Side-chain swaps in a nanobody against a PIN family toxin

The target was a PIN family toxin component of a Nitrospirota toxin-antitoxin system: MKVVIDCNIFISAGLNRGTCRDLIYELIEHHTVYFSPEIIEEYTVVINRPKFQKVPAFNLILQDLGTVAIIVKPVQLSFKLADPNDETYLATALTAKANVIITGNKKHFPLDEYEGVKILSPREFLDLL

The starting binder was a 116-residue nanobody: EVQLVESGGGQVETGGSLRLSCQASGSTLSNYLMAWFRQRPGKEREFVATINSAFGIITYGSSVKGRFTISRDNAKSTVYLQMNSLKPEDTAVYYCYAGYYRFESWGQGTQVTVSS

Predicted complex (target, then binder):
């Protein structure tokens, strides 16, 4: 599938061996992952937090994502969401014609689908496989 | 498997400079996450700097930002840490780190001692 990954999934993957880490490596190995410059910047801010710099896991996961990631320049949305960062994810996914945005915060997206792009939790995405 | 050997450690006065080198063998560095960590006396190992090849991201620990510079020379399979304006608090064993696709490798470490 063609996917965009919410930064919260990356944070969870860096903190613990678990569902989010397994999901990210499933995506790296078998799917297509899209980023925009704005999403890369959000991930960069996260890995610069002192709390997350004690172990190499965050940087290693980001490096591994970057080996397969496709970078797109998103077209601006004609509407607004409550969180501008969520707008960036949606704009990236629509520009890339992605199948899914994977997020732990589905409530931030008023609709379950936008022009063919589904909003799924990590569990919901894994259940489709 | 990549093997890492650090060099360039030693003793320097406060305000001085050192350049650490990390020579990699057994693999090409172009796709590796390269980093420096350090362990100060009686402290846990801590992050110093990273250079991420995939997105071109360079990050520094807050205590070294503006004084230390990480760089790489892929043709020489070498990563550098330029350390300027050194302080006694920078005294530590400095470790090179390489990561790729879940694989991790650490160097043996090189001692840096900053005298008052």
């Amino acid at each position: 599938m063609k996917v965009v990954i919410d930064c919260n999934i990356f944070i969870s993957a860096g903190l613990n061996r678990g569902t989010c880490r397994d999901l990210i490596y499933e995506l790296i190995e078998h799917h297509t992952v899209y980023f925009s410059p704005e999403i890369i910047e959000e991930y960069t801010v996260v890995i610069n937090r002192p709390k997350f710099q004690k172990v190499p896991a965050f940087n290693l996961i980001l490096q591994d994502l970057g080996t397969v990631a496709i970078i797109v320049k998103p077209v601006q949305l004609s509407f607004k969401l409550a969180d501008p960062n969520d707008e960036t994810y949606l704009a990236t996914a629509l520009t890339a014609k992605a199948n899914v945005i994977i997020t732990g915060n589905k409530k931030h997206f008023p609709l379950d689908e936008y022009e063919g792009v589904k909003i799924l939790s990590p569990r919901e995405f894994l259940d489709l496989l | 498997e990549v093997q890492l050997v650090e060099s360039g450690g030693g003793q320097v006065e406060t305000g001085g400079s050192l350049r650490l080198s990390c020579q990699a063998s057994g693999s090409t560095l172009s796709n590796y996450l390269m980093a420096w960590f350090r362990q100060r006396p009686g402290k846990e190992r801590e992050f110093v700097a990273t250079i991420n090849s995939a997105f071109g991201i360079i990050t520094y620990g807050s205590s070294v930002k503006g004084r230390f510079t990480i760089s790489r020379d892929n043709a020489k399979s070498t990563v550098y840490l330029q350390m300027n304006s050194l302080k006694p608090e920078d005294t530590a064993v400095y470790y090179c780190y390489a990561g790729y696709y879940r694989f991790e490798s650490w160097g043996q470490g090189t001692q840096v001692t900053v005298s008052s």

The site was largely helical, centred on the target's stretch from P56 to T67 and flanked by Y25, I28 and E29 on one side and F35, I40, I47 and I71 on the other. The binder's CDR1 and CDR2 converged on target Q63, CDR3 reached target D64, and the framework met target Q53 and P56. Numbering runs sequentially along each chain, not by an antibody scheme. All structures and binding changes here were computed by a model, and none was measured.

The first step was L33->F in the binder's CDR1, where leucine lay against target N59, L60 and Q63. The swap was predicted to be deleterious, and the model could not place the binder reliably. A rigid ring may have been too bulky against the central helix.

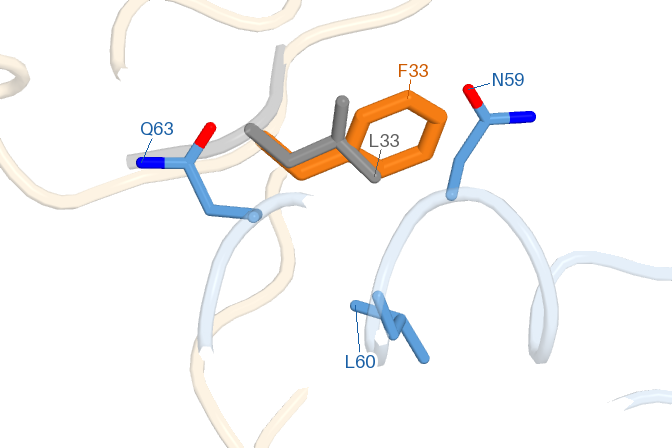
L33->F beside target N59, L60 and Q63, with the old side chain gray, the new one orange and target residues blue. Throughout, dashed lines are the polar contacts of just the one model drawn; the text counts only contacts that most of the models share.

Next, L33->T put a small polar residue in place of that leucine on target N59, L60 and Q63. This was expected to reduce affinity greatly, again without a trustworthy binding geometry. Threonine has less reach and less nonpolar surface, so it probably covered the patch poorly.

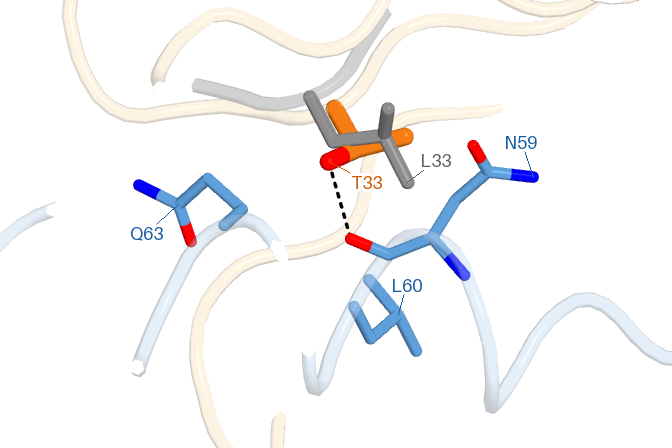
L33->T with target N59, L60 and Q63.

Y32->V replaced the neighbouring CDR1 tyrosine, which only grazed target Q63. The change was predicted to be deleterious and left the complex uncertain. So faint a contact does not explain the result, though the ring may have supported the binder's own loops.

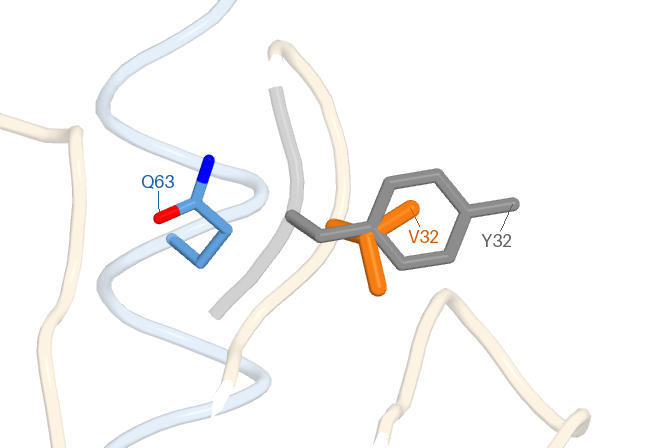
Y32->V near target Q63.

In CDR3, R102->L replaced an arginine that rested on target Y25 and made a backbone hydrogen bond to target D64. The swap was expected to enhance affinity, and this design became the current lead. Leucine kept the Y25 contact without the hydrogen bond, while binder A54 gained a contact with target T67. Nonpolar surface beside the tyrosine ring may have suited this spot better than a flexible, charged side chain.

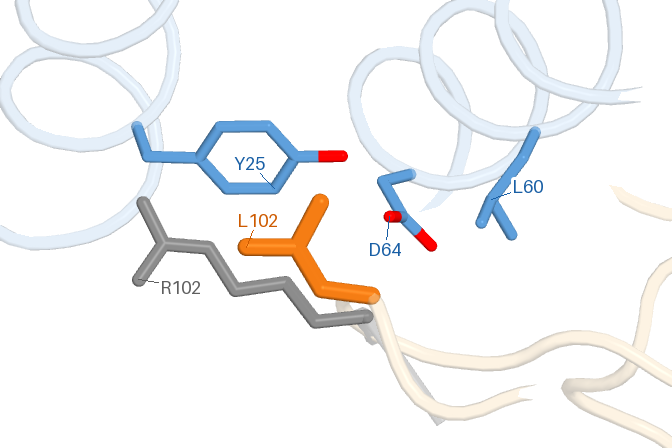
R102->L with target Y25, L60 and D64.

On that background, L33->V shortened the binder leucine touching target N59, L60 and Q63. A large reduction in affinity was expected, and no dependable arrangement emerged. Valine is nonpolar, so threonine's hydroxyl was unlikely to be the whole problem earlier. Both are short and branch close to the backbone, suggesting that leucine's length and shape mattered.

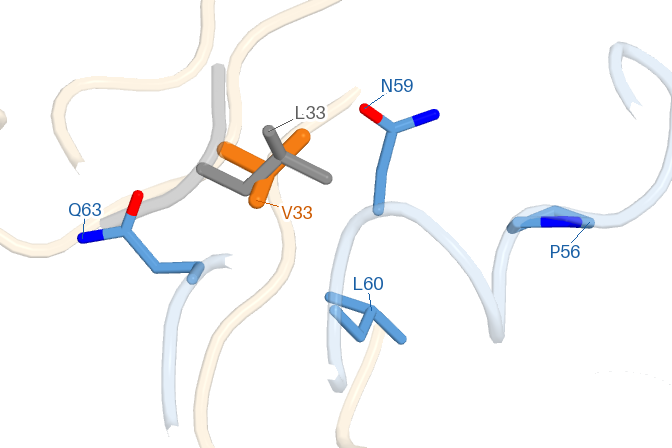
L33->V among target P56, N59, L60 and Q63.

I57->Y enlarged a CDR2 residue that, in the current lead, only brushed target I40, T44, I47 and L62. It was predicted to be strongly deleterious, with the binder's position unresolved. Those light contacts may have marked a space too narrow for a tyrosine ring.

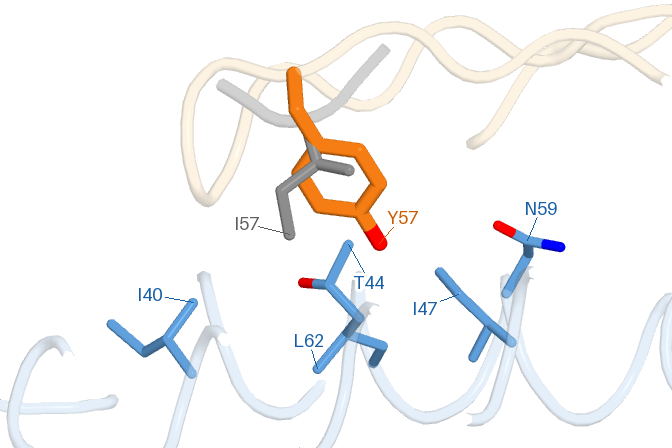
I57->Y with target I40, T44, I47, N59 and L62.

The following step combined F55->L/Y100->N. Binder F55 sat in a hydrophobic pocket of target F35, I40, L62, G66, A69 and I71, whereas Y100 in CDR3 skimmed target L60 and D64. Together the swaps were expected to reduce affinity sharply, and the model settled on no convincing complex. Leucine may have underfilled the pocket, but the loss of Y100 could also have contributed, and the two effects could not be separated.

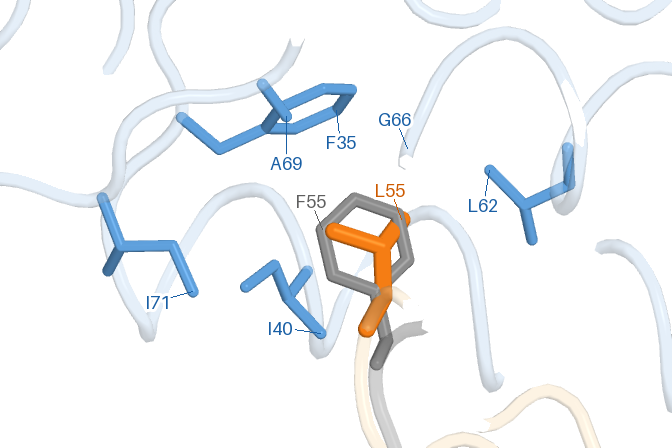
F55->L among target F35, I40, L62, G66, A69 and I71.

L102->Y revisited the binder leucine lying against target Y25. The prediction was neutral, so leucine stayed. Tyrosine made the same contact, which suggested that either uncharged side chain could serve here and that a ring added nothing useful.

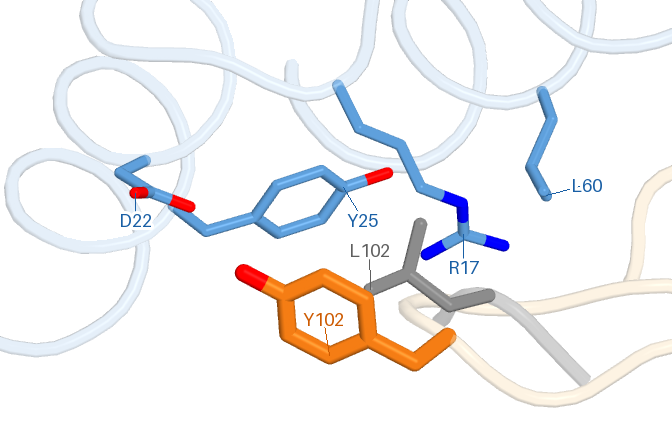
L102->Y with target R17, D22, Y25 and L60.

Next door, Y101->R replaced a tyrosine that now touched target I28 and made a backbone hydrogen bond to target D64. This was predicted to be beneficial and was carried forward with L102. Arginine retained both interactions, formed salt bridges with target E29 and D64, hydrogen-bonded to T67 and leaned on Y25. Elsewhere, binder I57 settled against target T44, and binder A54 lost its packing with Q63. Charge complementarity was the likely reason for the gain: arginine paired with these acidic residues at position 101, which it had not done at 102.

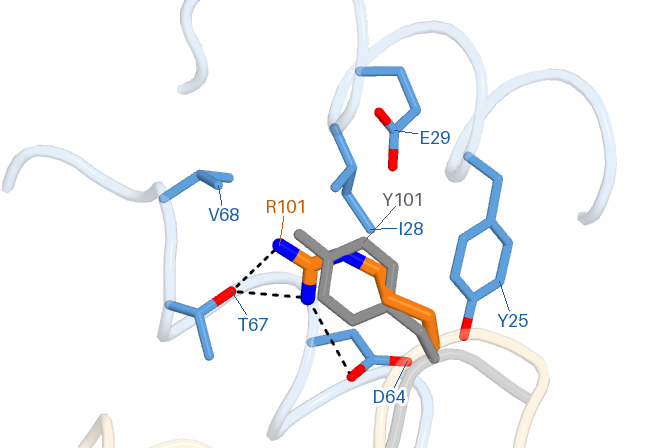
Y101->R with target Y25, I28, E29, D64, T67 and V68.

Back in CDR1, N31->Y changed a residue that contacted target T67 and made a backbone hydrogen bond to target Q63. Affinity was expected to stay about the same, and the swap was not kept. The hydrogen bond survived while the T67 contact disappeared, suggesting that the main chain mattered more here than the side chain.

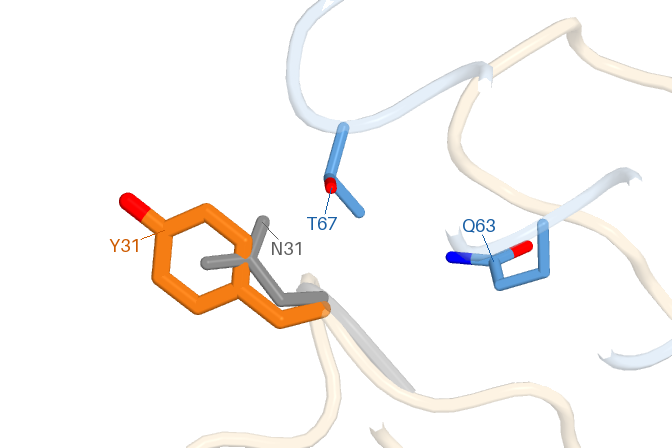
N31->Y beside target Q63 and T67.

N52->L/S53->T altered adjacent CDR2 residues. The asparagine lay against target Q63, and the serine made a backbone hydrogen bond to it. The pair was expected to enhance affinity and joined the current lead. L52 reached target I47, N59 and L62 as well as Q63, while T53 kept the backbone bond and added a further hydrogen bond to Q63. Binder R101 drew closer to target D64 and framework W106 met target P56, although binder T50 lost a hydrogen bond to N59. Nonpolar burial and better hydrogen bonding were both plausible causes, and neither swap was tested alone.

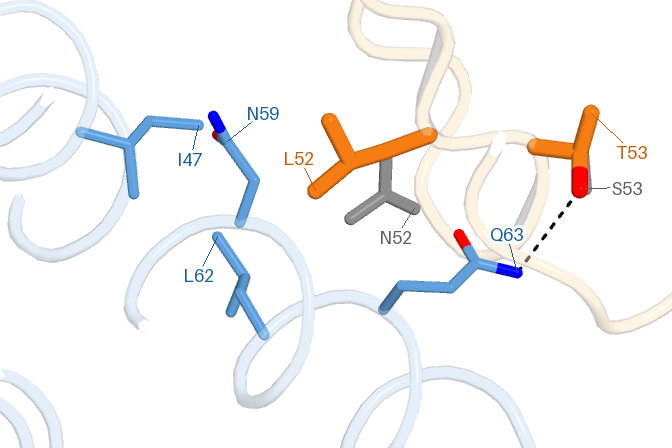
N52->L/S53->T with target I47, N59, L62 and Q63.

G99->S added a side chain to a CDR3 glycine that made only glancing contact with target L60. The predicted effect was strongly deleterious. Serine engaged L60 no better, and although binder I57 gained target L62, binder N31, F37 and F47 lost their contacts with target T67, P56 and Q53, respectively. Such scattered losses suggested a shift of the whole binder, perhaps because the loop needed glycine's small size or backbone freedom.

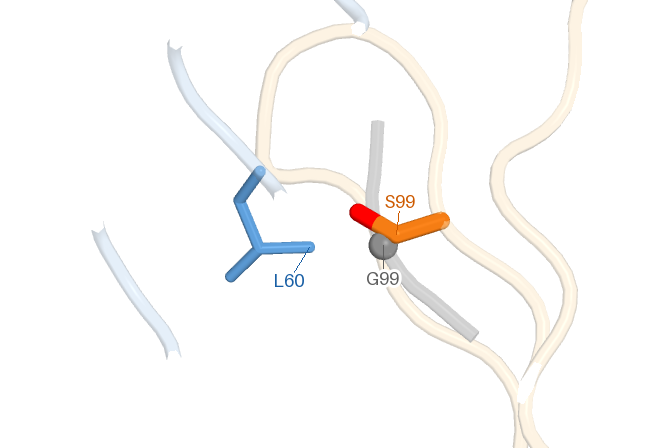
G99->S beside target L60.

F103->S removed a CDR3 ring that had no persistent contact with the target. This was predicted to be neutral, and F103 was retained. Serine also stayed clear of the target, and binder R101 lost only its packing against D64. The position apparently contributed little to recognition.

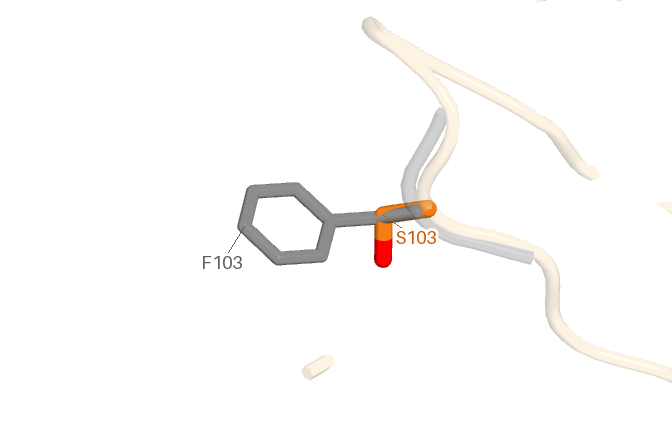
F103->S, with no target residue close enough to be drawn.

With Y100->T, the binder tyrosine lightly touching target L60 and D64 was changed on its own. The swap was expected to reduce affinity. Threonine merely grazed L60, and CDR1 loosened: binder N31 lost its backbone bond to target Q63 and its contact with T67, and binder L33 lost Q63. Binder I57 and T59 gained target L62 and I47, and binder Y60 made a backbone hydrogen bond to target Q53, but these did not compensate. The tyrosine may have braced the loops, which would also fit the earlier result involving asparagine here.

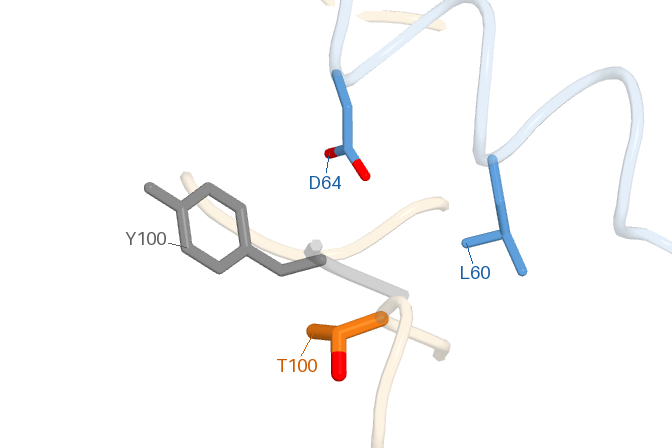
Y100->T with target L60 and D64.

L33->V/F55->Y changed both the binder leucine on target N59, L60 and Q63 and the phenylalanine in the hydrophobic pocket. The combination was predicted to be deleterious. V33 kept leucine's partners on this background, while Y55 held target F35, I40, G66 and I71 but lost L62 and A69. Binder L52 and I57 also came away from target I47 and T44. The added hydroxyl may have displaced the ring, but valine had already fared badly alone in an earlier lead, so the loss could not be assigned to tyrosine.

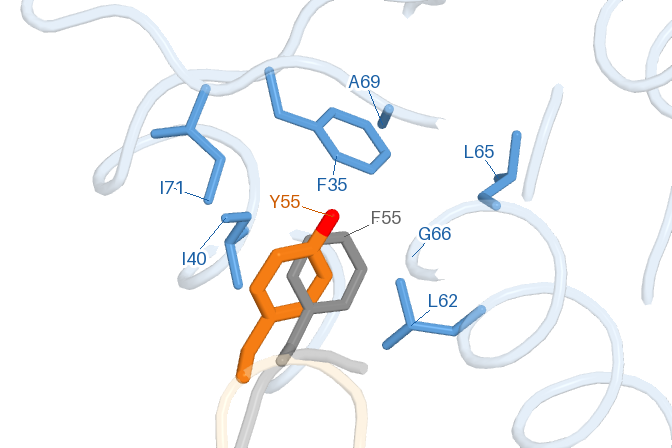
F55->Y among target F35, I40, L62, L65, G66, A69 and I71.

L52->D put a charge in place of the binder leucine spanning target I47, N59, L62 and Q63. Reduced affinity was expected, and leucine stayed. Of those partners, aspartate kept only Q63. Binder T50 regained its hydrogen bond to target N59, while binder W106 lost target P56. Like the original asparagine, aspartate failed to engage I47 and L62, supporting the inference that this position favored a nonpolar side chain.

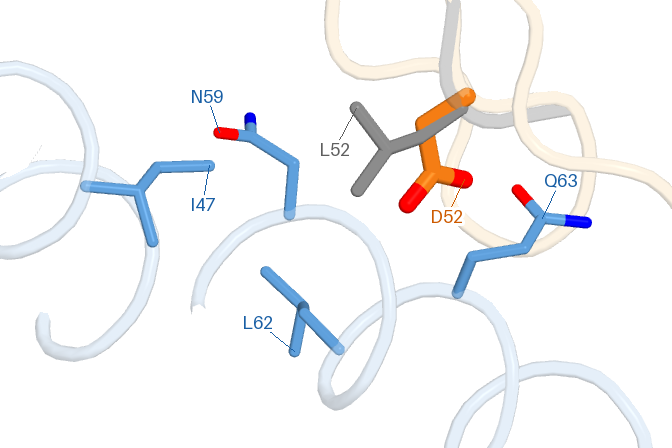
L52->D with target I47, N59, L62 and Q63.

The best design overall carried N52->L/S53->T/Y101->R/R102->L. It had a confidently modelled interface and was expected to enhance affinity greatly over the start.

Its sequence was: EVQLVESGGGQVETGGSLRLSCQASGSTLSNYLMAWFRQRPGKEREFVATILTAFGIITYGSSVKGRFTISRDNAKSTVYLQMNSLKPEDTAVYYCYAGYRLFESWGQGTQVTVSS

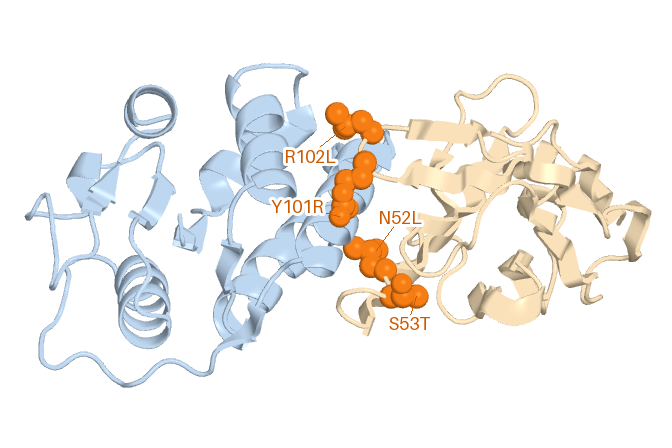
The whole final complex, with the target pale blue, the binder pale orange and side chains that differ from the start shown as orange spheres.

For this target, the predictions favored nonpolar packing around a hydrogen-bonded centre, with a positive charge at the acidic edge. On the binder, that meant leucine at 33 over target N59, L60 and Q63, leucine at 52 toward target I47 and L62, and phenylalanine at 55 in the hydrophobic pocket, though F55 was only ever changed in combination. Target Q63 was held by the backbones of binder N31, T53 and A54, while binder F37, Y97 and W106 covered target P56. Arginine at binder 101 complemented target E29 and D64. Leucine or tyrosine served at 102, although L102 was not among the final design's main contacts, and positions 31 and 103 tolerated the swaps tried.

The predictions argued against shorter or aromatic residues at binder 33, aspartate at 52 and tyrosine at 57. They also favored keeping binder Y32, G99 and Y100, where light contact with the target did not mean that a residue was free to change.